# Mutating a nanobody against a BolA family regulator

Target, a BolA family transcriptional regulator from a Planctomycetota bacterium: MENQDIAKIITDAISGASCEVTDLTGTADHWGVKVVWSGFAELPLIQQHKKVMEAVRPYMTDGTNEIHAVQISTFSEND

Starting binder, a 125-residue nanobody: EVQLVESGGGLVEAGGSLRLSCVASGLTLSSHNVAWFRQVPGQEREFVSHIQWFDDRAYYADSVKGRFTISRDNAKNAMYLQMNELKPDDTAVYYCAATEGFFYGYPSPDLFTFWGQGTQVTVSS

Predicted complex (target, then binder):
């Protein structure tokens, strides 16, 4: 998988969100994702992260195992 | 000062069991990403198991699935690894590791900043 694949999975699942993706290890299976979505302002942190996890989970160990790990950061607006 | 202290290693016959412990001071394990790694001399550290900080979901390397169980005790600020059906290939130094941030899944050792000194596990055939 590539950076744009990860970003698309997340932005397709969370309409109106933006996503920055970093390959944390250079092995294309450990990803950092920064997700900005105004709707996060209404959610506690755990629910924000769960929303992102639901988008990627089909590709993790519970699914295709193409994504081995993800570091999630969520924001309600750009800084 | 952050310290992670592993214990419970030793020599065991193949098919046997060991329980490893990791006790932390200077940080709270329940609010950190924590994992077990292992290393055979001359090789890179290998992921063994990770437990999620907020929902206790556990992740395992394929080589240990069904045989190893990770758990934690937040009151004791401790993490455990129950190792059953041990094989000679499980022989290694086992490390407890922790880092800040919110990792989910099967983390790389490169992402961890705090490490214990390790405990030797030797499985004889």
């Amino acid at each position: 998988m590539e950076n744009q694949d990860i970003a698309k999975i997340i932005t397709d699942a969370i309409s109106g969100a933006s996503c920055e993706v970093t390959d944390l290890t250079g092995t294309a299976d450990h990803w950092g994702v920064k997700v900005v979505w105004s709707g996060f302002a209404e959610l506690p942190l755990i629910q924000q992260h769960k929303k992102v996890m639901e988008a990627v989970r089909p590709y993790m160990t519970d699914g295709t195992n193409e994504i081995h790990a993800v570091q999630i950061s969520t924001f309600s607006e750009n800084d | 000062e952050v310290q992670l202290v592993e214990s419970g290693g030793g020599l065991v016959e193949a098919g046997g069991s060991l329980r490893l412990s990791c006790v932390a001071s200077g940080l709270t394990l329940s609010s950190h990403n924590v994992a077990w790694f292992r290393q055979v001399p001359g090789q890179e550290r290998e992921f063994v198991s990770h437990i999620q900080w907020f929902d206790d979901r556990a992740y395992y390397a394929d080589s240990v699935k069904g045989r190893f169980t990770i758990s934690r005790d937040n009151a004791k600020n401790a993490m455990y690894l129950q190792m059953n059906e041990l094989k000679p290939d499980d022989t290694a130094v086992y490390y407890c590791a922790a880092t800040e941030g919110f990792f989910y899944g099967y983390p790389s050792p490169d992402l961890f900043t705090f490490w214990g000194q390790g405990t030797q596990v030797t499985v004889s055939s």

The site spans a helical face of the target, including L45, I46, H49 and M53, and the neighbouring strand and loop residues. The binder's CDR2 meets the helical face through W53 and F54. Its CDR3 forms backbone hydrogen bonds from F102, Y104 and Y106 to target I72, V70 and H68, respectively, while binder L111 rests on target L24. Numbering is sequential along each chain and follows no antibody scheme.

All structures and binding outcomes here are computer predictions, not measurements. Each round mutates the running best and is compared with it.

## Round 1: D110S

Variant D110S is predicted to enhance affinity and is carried forward. The CDR3 aspartate has no stable contact with the target, and the serine only grazes target T25. Removing a negative charge near an acidic target may help, but the contacts offer little explanation.

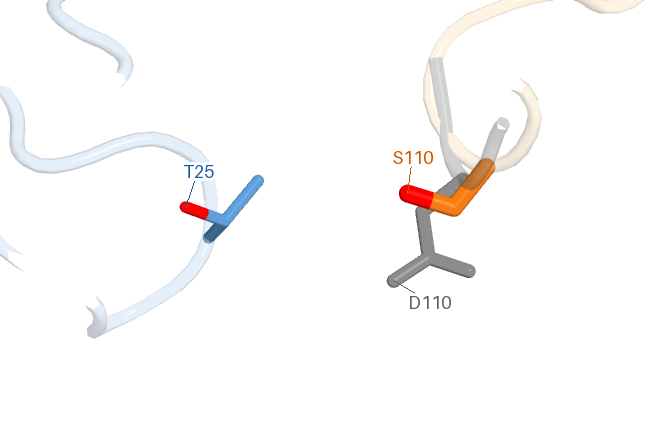
D110S near target T25, with the old side chain in gray, the new one in orange and target residues in blue. Dashes in these pictures mark polar contacts in a single prediction; the text follows the consensus of the predictions, so the two can differ.

## Round 2: E100H/F102T/F103H

In the model, E100H/F102T/F103H is a large loss for binding and is discarded. Beforehand, binder F102 lies against target L45 and H49, F103 against target L24 and Q71, and E100 brushes Q71. The variant cannot be placed reliably on the target. Replacing two phenylalanines with more polar residues plausibly removes needed hydrophobic surface, though no single mutation can be blamed.

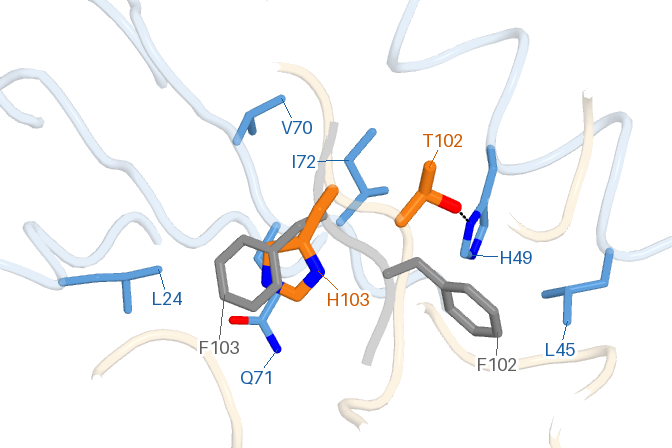
F102T and F103H with target L24, L45, H49, Q71 and I72.

## Round 3: F102P

With F102P, predicted binding comes out weaker than for the running best, which stays. Proline still meets target H49 but loses the contact with L45 and the backbone hydrogen bond to I72. Its small ring apparently cannot cover the same patch, and a new contact between binder L111 and target H30 does not compensate.

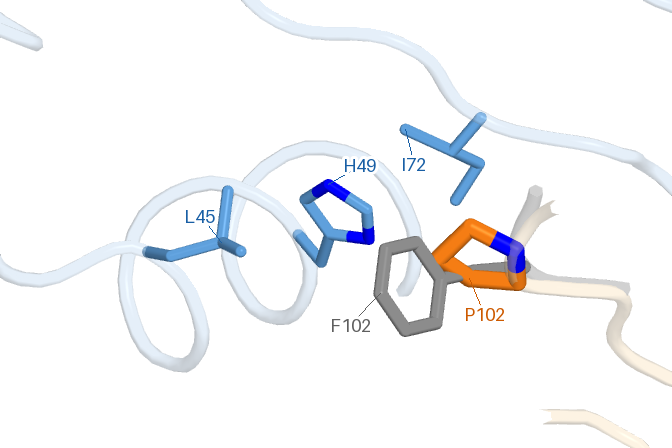
F102P with target L45, H49 and I72.

## Round 4: F103L/Y106R

Variant F103L/Y106R is computed to raise affinity and becomes the running best. Binder L103 keeps the contact with target Q71 but not L24. Binder R106 gives up a backbone hydrogen bond to target H30, retains the one to H68, and adds hydrogen bonds to T61 and N65. A long hydrogen-bond donor seems to suit this polar loop. The gain comes despite lost CDR2 contacts with target L45, I46 and K50.

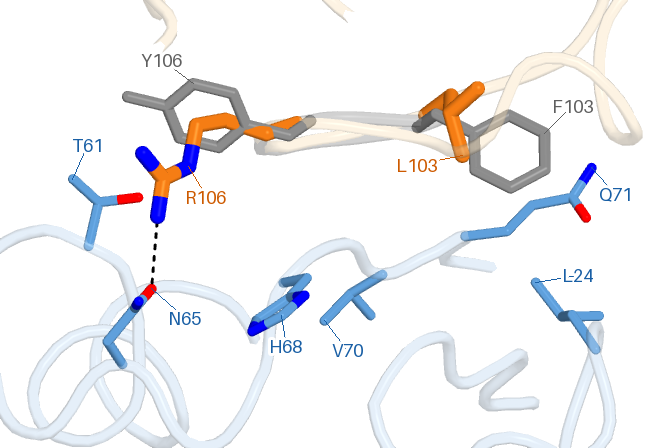
Y106R and F103L with target L24, T61, N65, H68 and Q71.

## Round 5: Y59K

Y59K reads as a predicted loss for binding and is dropped. The CDR2 tyrosine only skims target M53 and T61, and lysine makes no lasting contact. Binder R57 also loses its salt bridge to target D62, and binder R106 its hydrogen bond to target T61. The ring may therefore help position its neighbours.

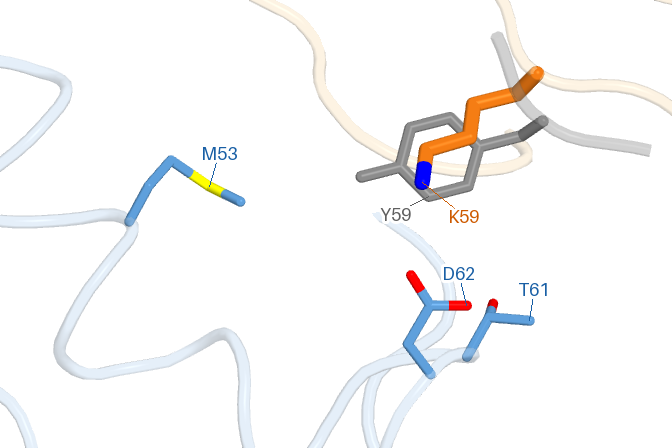
Y59K with target M53, T61 and D62.

## Round 6: R106Y

With R106Y, modelled binding is weaker than for the running best, so arginine stays. Tyrosine recovers the backbone hydrogen bond to target H30 but forfeits the hydrogen bonds to T61 and N65. Because binder L103 remains, this reversion isolates position 106 and supports a real contribution from arginine to the predicted gain in round 4.

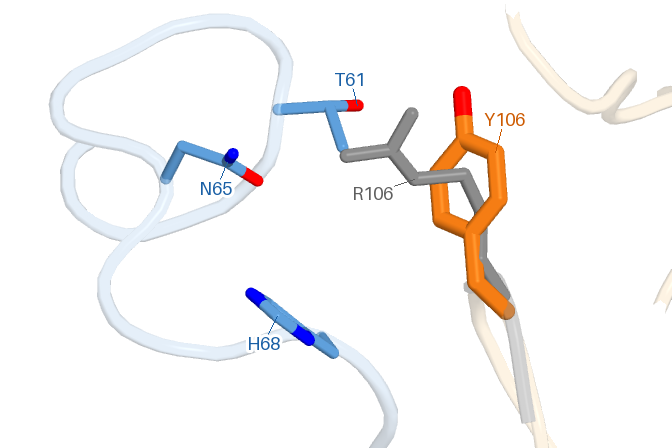
R106Y with target T61, N65 and H68.

## Round 7: R57Y/Y104L/L111Y

Variant R57Y/Y104L/L111Y is predicted to lower affinity and is not kept. Binder Y57 removes a like-charge pairing with target R57 but reduces the salt bridge with target D62 to a hydrogen bond. Binder L104 keeps target M53 and I72 and adds M60, yet cannot hydrogen bond to H49. Binder Y111 extends from target L24 to H30, A69, Q71 and the W31 backbone, while binder S108 loses H30. The separate effects are unresolved.

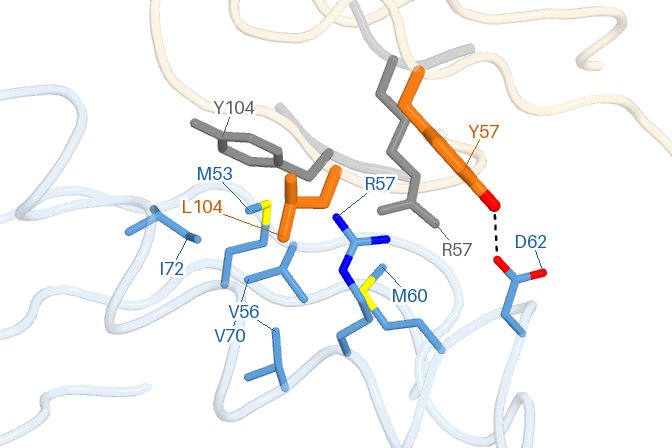
Y104L and R57Y with target M53, R57, M60, D62 and I72.

## Round 8: L111S

By the prediction, L111S is a loss for binding, and leucine is retained. Serine abandons target L24 and merely brushes Q71. Hydrogen bonds from binder Y104, R106 and S108 to target H49, T61 and H30, respectively, also disappear. The hydrophobic contact with L24 probably helps seat the rest of CDR3.

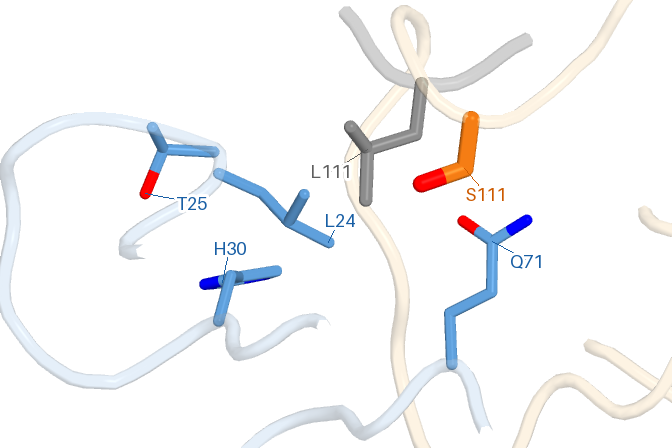
L111S with target L24, T25, H30 and Q71.

## Round 9: F102P

With F102P, now in the L103/R106 background, computed binding is again weaker than for the running best, and the mutation is discarded. This time the backbone hydrogen bond to target I72 survives, along with the H49 contact. Both proline variants lose their contact with target L45, which makes side-chain coverage the likelier explanation, although proline's rigidity may also matter.

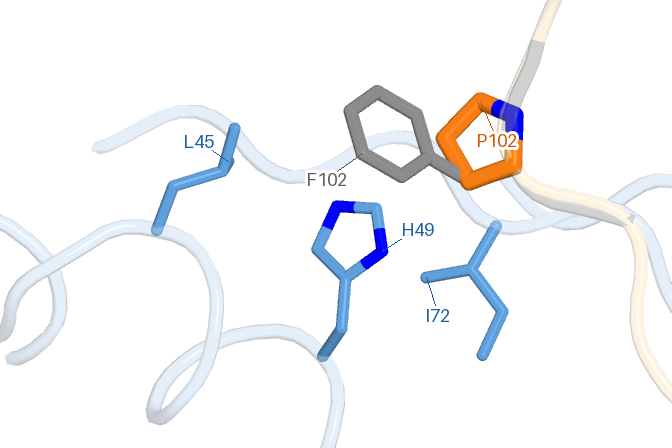
F102P with target L45, H49 and I72.

## Round 10: G105R

Variant G105R is predicted to lower affinity sharply and is dropped. The glycine sits close to target M60, H68 and A69, between two binder residues that bond to the target backbone. With arginine, no reliable bound arrangement emerges. There may be no room for a large side chain, or the loop may need glycine's backbone freedom.

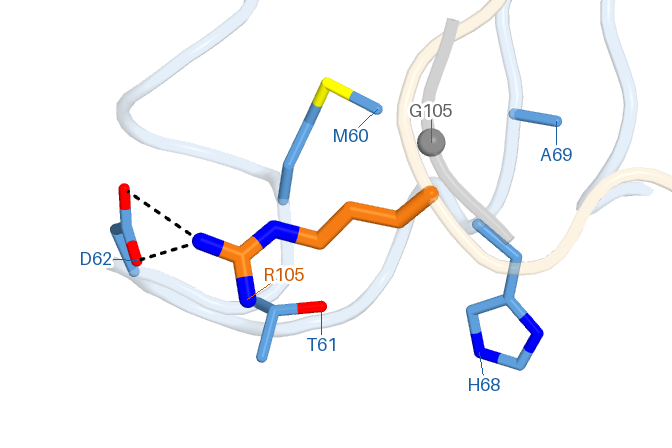
G105R with target M60, H68 and A69.

## Round 11: L103M/Y104W

In the model, L103M/Y104W is a large loss for binding, leaving the running best unchanged. Binder M103 meets target Q71 as leucine does. Binder W104 keeps target M53, I72 and the V70 backbone bond, but loses the hydrogen bond to H49. The bulkier ring and missing hydroxyl are plausible causes, although methionine cannot be ruled out.

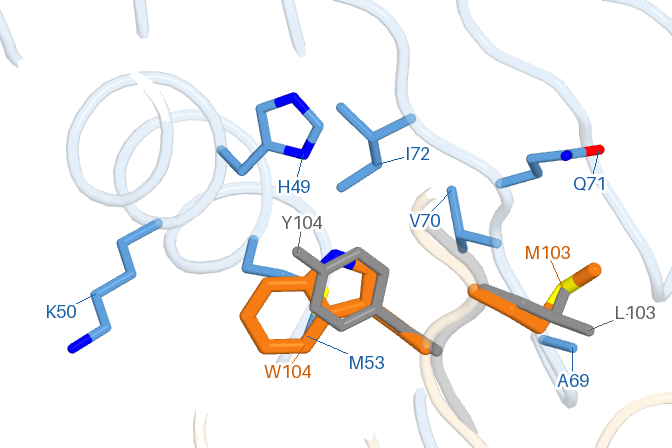
Y104W and L103M with target H49, M53, V70, Q71 and I72.

## Round 12: G101Y

With G101Y, predicted binding comes out stronger than for the running best, and the mutation is adopted. Glycine hardly reaches target Q71, whereas tyrosine lies against it, apparently filling unused space. Binder W53, F54 and Y104 gain contacts with target L45, K50 and V70, respectively. Binder R106 loses its hydrogen bond to target T61, so that bond seems dispensable.

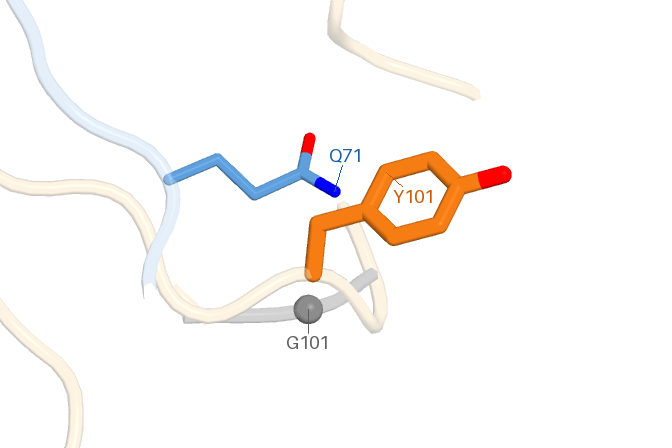
G101Y with target Q71.

## Round 13: Y101R/F102Y/T113D

Variant Y101R/F102Y/T113D is computed to enhance affinity and is carried forward. Binder R101 still lies against target Q71 and adds a hydrogen bond to it, a natural pairing for arginine and an amide. Binder Y102 preserves the contacts with target L45, H49 and I72. Position 113 has no persistent contact before or after. The new bond may help, but its effect is not isolated.

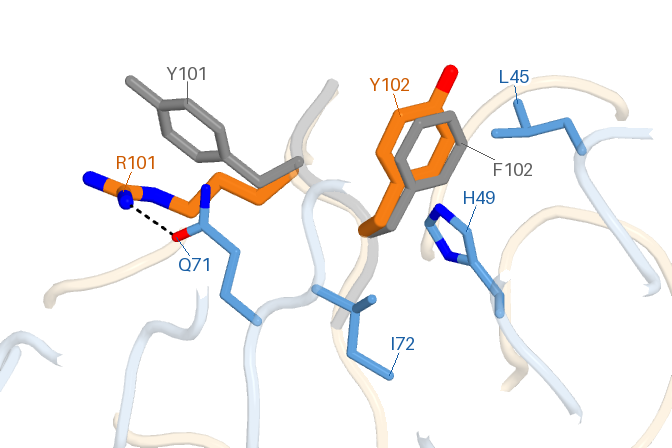
F102Y and Y101R with target L45, H49, Q71 and I72.

## Round 14: Q52T/F54L/S108A

Q52T/F54L/S108A reads as a predicted gain for binding and becomes the running best. Binder F54 meets target I46 and K50, whereas L54 meets L45, I46 and H49. Binder D55 picks up target I46 as binder W53 leaves the helix. Position 52 has no stable target contact, and binder A108 holds target H30 as serine does. Leucine may fit the hydrophobic helical face better, but the credit belongs to the set.

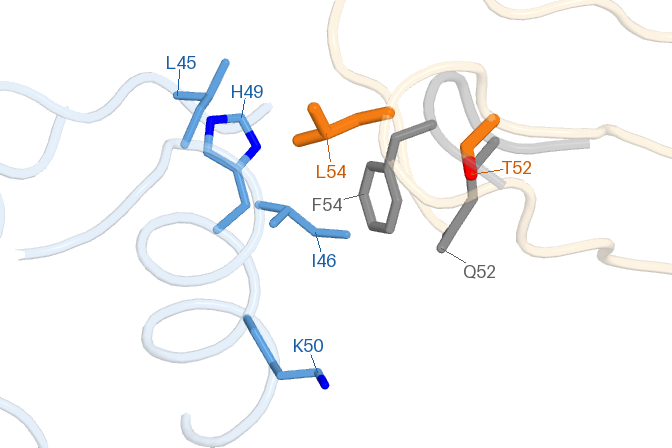
F54L and Q52T with target L45, I46, H49 and K50.

## Round 15: N33D/R57E/R101Y

With N33D/R57E/R101Y, modelled binding is about equal to that of the running best, which stays. Binder E57 turns the like-charge pairing with target R57 into a salt bridge, while binder Y101 keeps contact with target Q71 but loses the hydrogen bond. Position 33, in CDR1, has no lasting contact either way. The changes may cancel, or each may matter little.

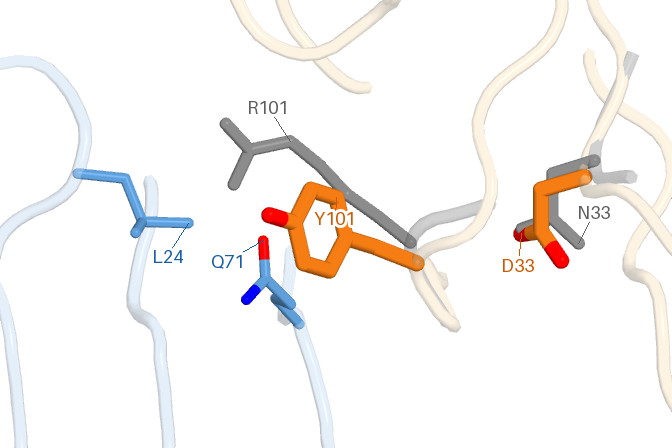
R101Y and N33D with target L24 and Q71.

## Round 16: L54I/L103V/P107W

Variant L54I/L103V/P107W is predicted to lower affinity greatly and is discarded. Binder I54 trades target L45 for K50 and M53, and V103 stays on target Q71. Binder W107 spreads from proline's sole partner, target A69, to L24, H30, V70 and Q71, while binder R101 loses Q71 altogether. The large ring may displace CDR3, though the cause is not isolated. Broader contact evidently need not mean a better fit.

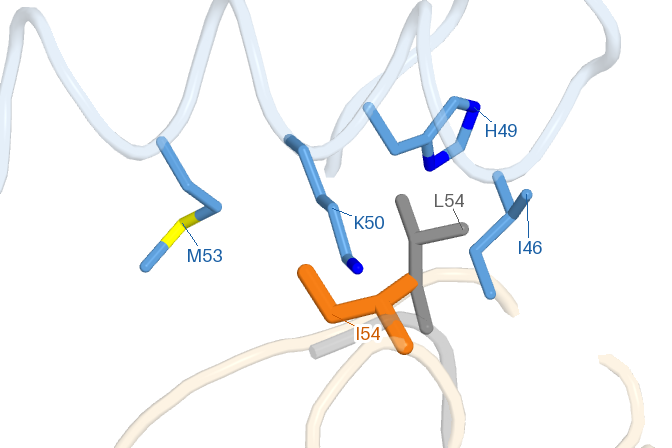
L54I with target I46, H49, K50 and M53, with the old binder laid onto the new pose.

## Round 17: Y104L/A108T/S110L

By the prediction, Y104L/A108T/S110L is a large loss for binding and is not kept. Binder L104 again reaches target M60 but loses both the hydrogen bond and the packing with H49, as well as the packing with V70. Binder T108 retains target H30, and L110 gives up serine's light touch on target T25. Position 104 is the leading suspect, since every variant replacing its tyrosine fares worse, though always alongside other mutations.

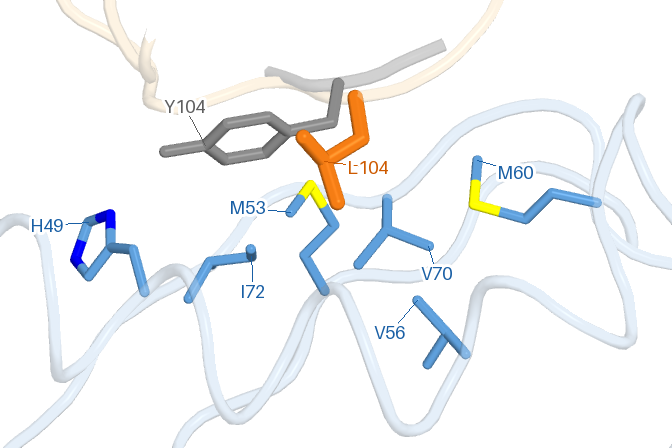
Y104L with target H49, M53, M60, V70 and I72.

## Final design

The best design overall comes from round 14 and carries Q52T/F54L/G101R/F102Y/F103L/Y106R/S108A/D110S/T113D. Its predicted binding is far better than that of the starting nanobody, and its interface is modelled with confidence.

Final sequence: EVQLVESGGGLVEAGGSLRLSCVASGLTLSSHNVAWFRQVPGQEREFVSHITWLDDRAYYADSVKGRFTISRDNAKNAMYLQMNELKPDDTAVYYCAATERYLYGRPAPSLFDFWGQGTQVTVSS

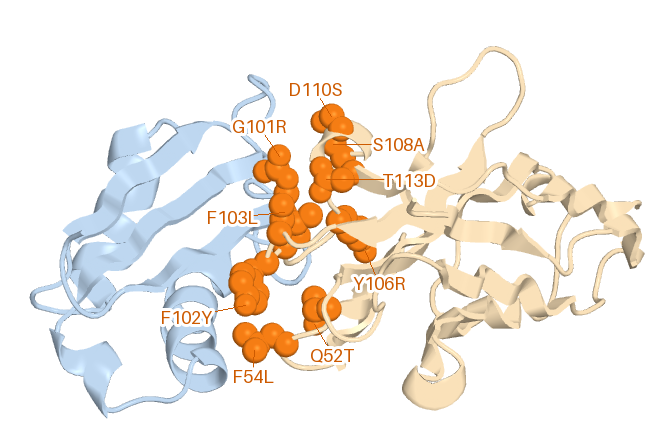
The final complex, with the target in pale blue, the binder in pale orange and side chains that differ from the start as orange spheres.

## What the target wants from a binder

The predictions favor a CDR3 whose backbone bonds to target I72, V70 and H68 through binder positions 102, 104 and 106. Position 102 suits phenylalanine or tyrosine, covering target L45 and H49. Position 104 appears to want tyrosine, which hydrogen bonds to H49 and packs among target M53, V70 and I72. Glycine is favored at 105, and arginine over tyrosine at 106, beside target T61.

Around this core, the favored designs place tyrosine or arginine at 101 and leucine at 103 against target Q71, proline at 107 on A69, a small residue at 108 by H30, and leucine at 111 on L24. Serine is preferred to aspartate at 110. In CDR2, they retain Y59 and set a hydrophobic residue at 54, leucine in the best design, against the target helix around I46.

The predictions argue against proline at 102, arginine at 105, lysine at 59 and serine at 111. With less certainty, because the mutations come in groups, they also disfavor replacing Y104, putting tryptophan at 107, and making both 102 and 103 more polar.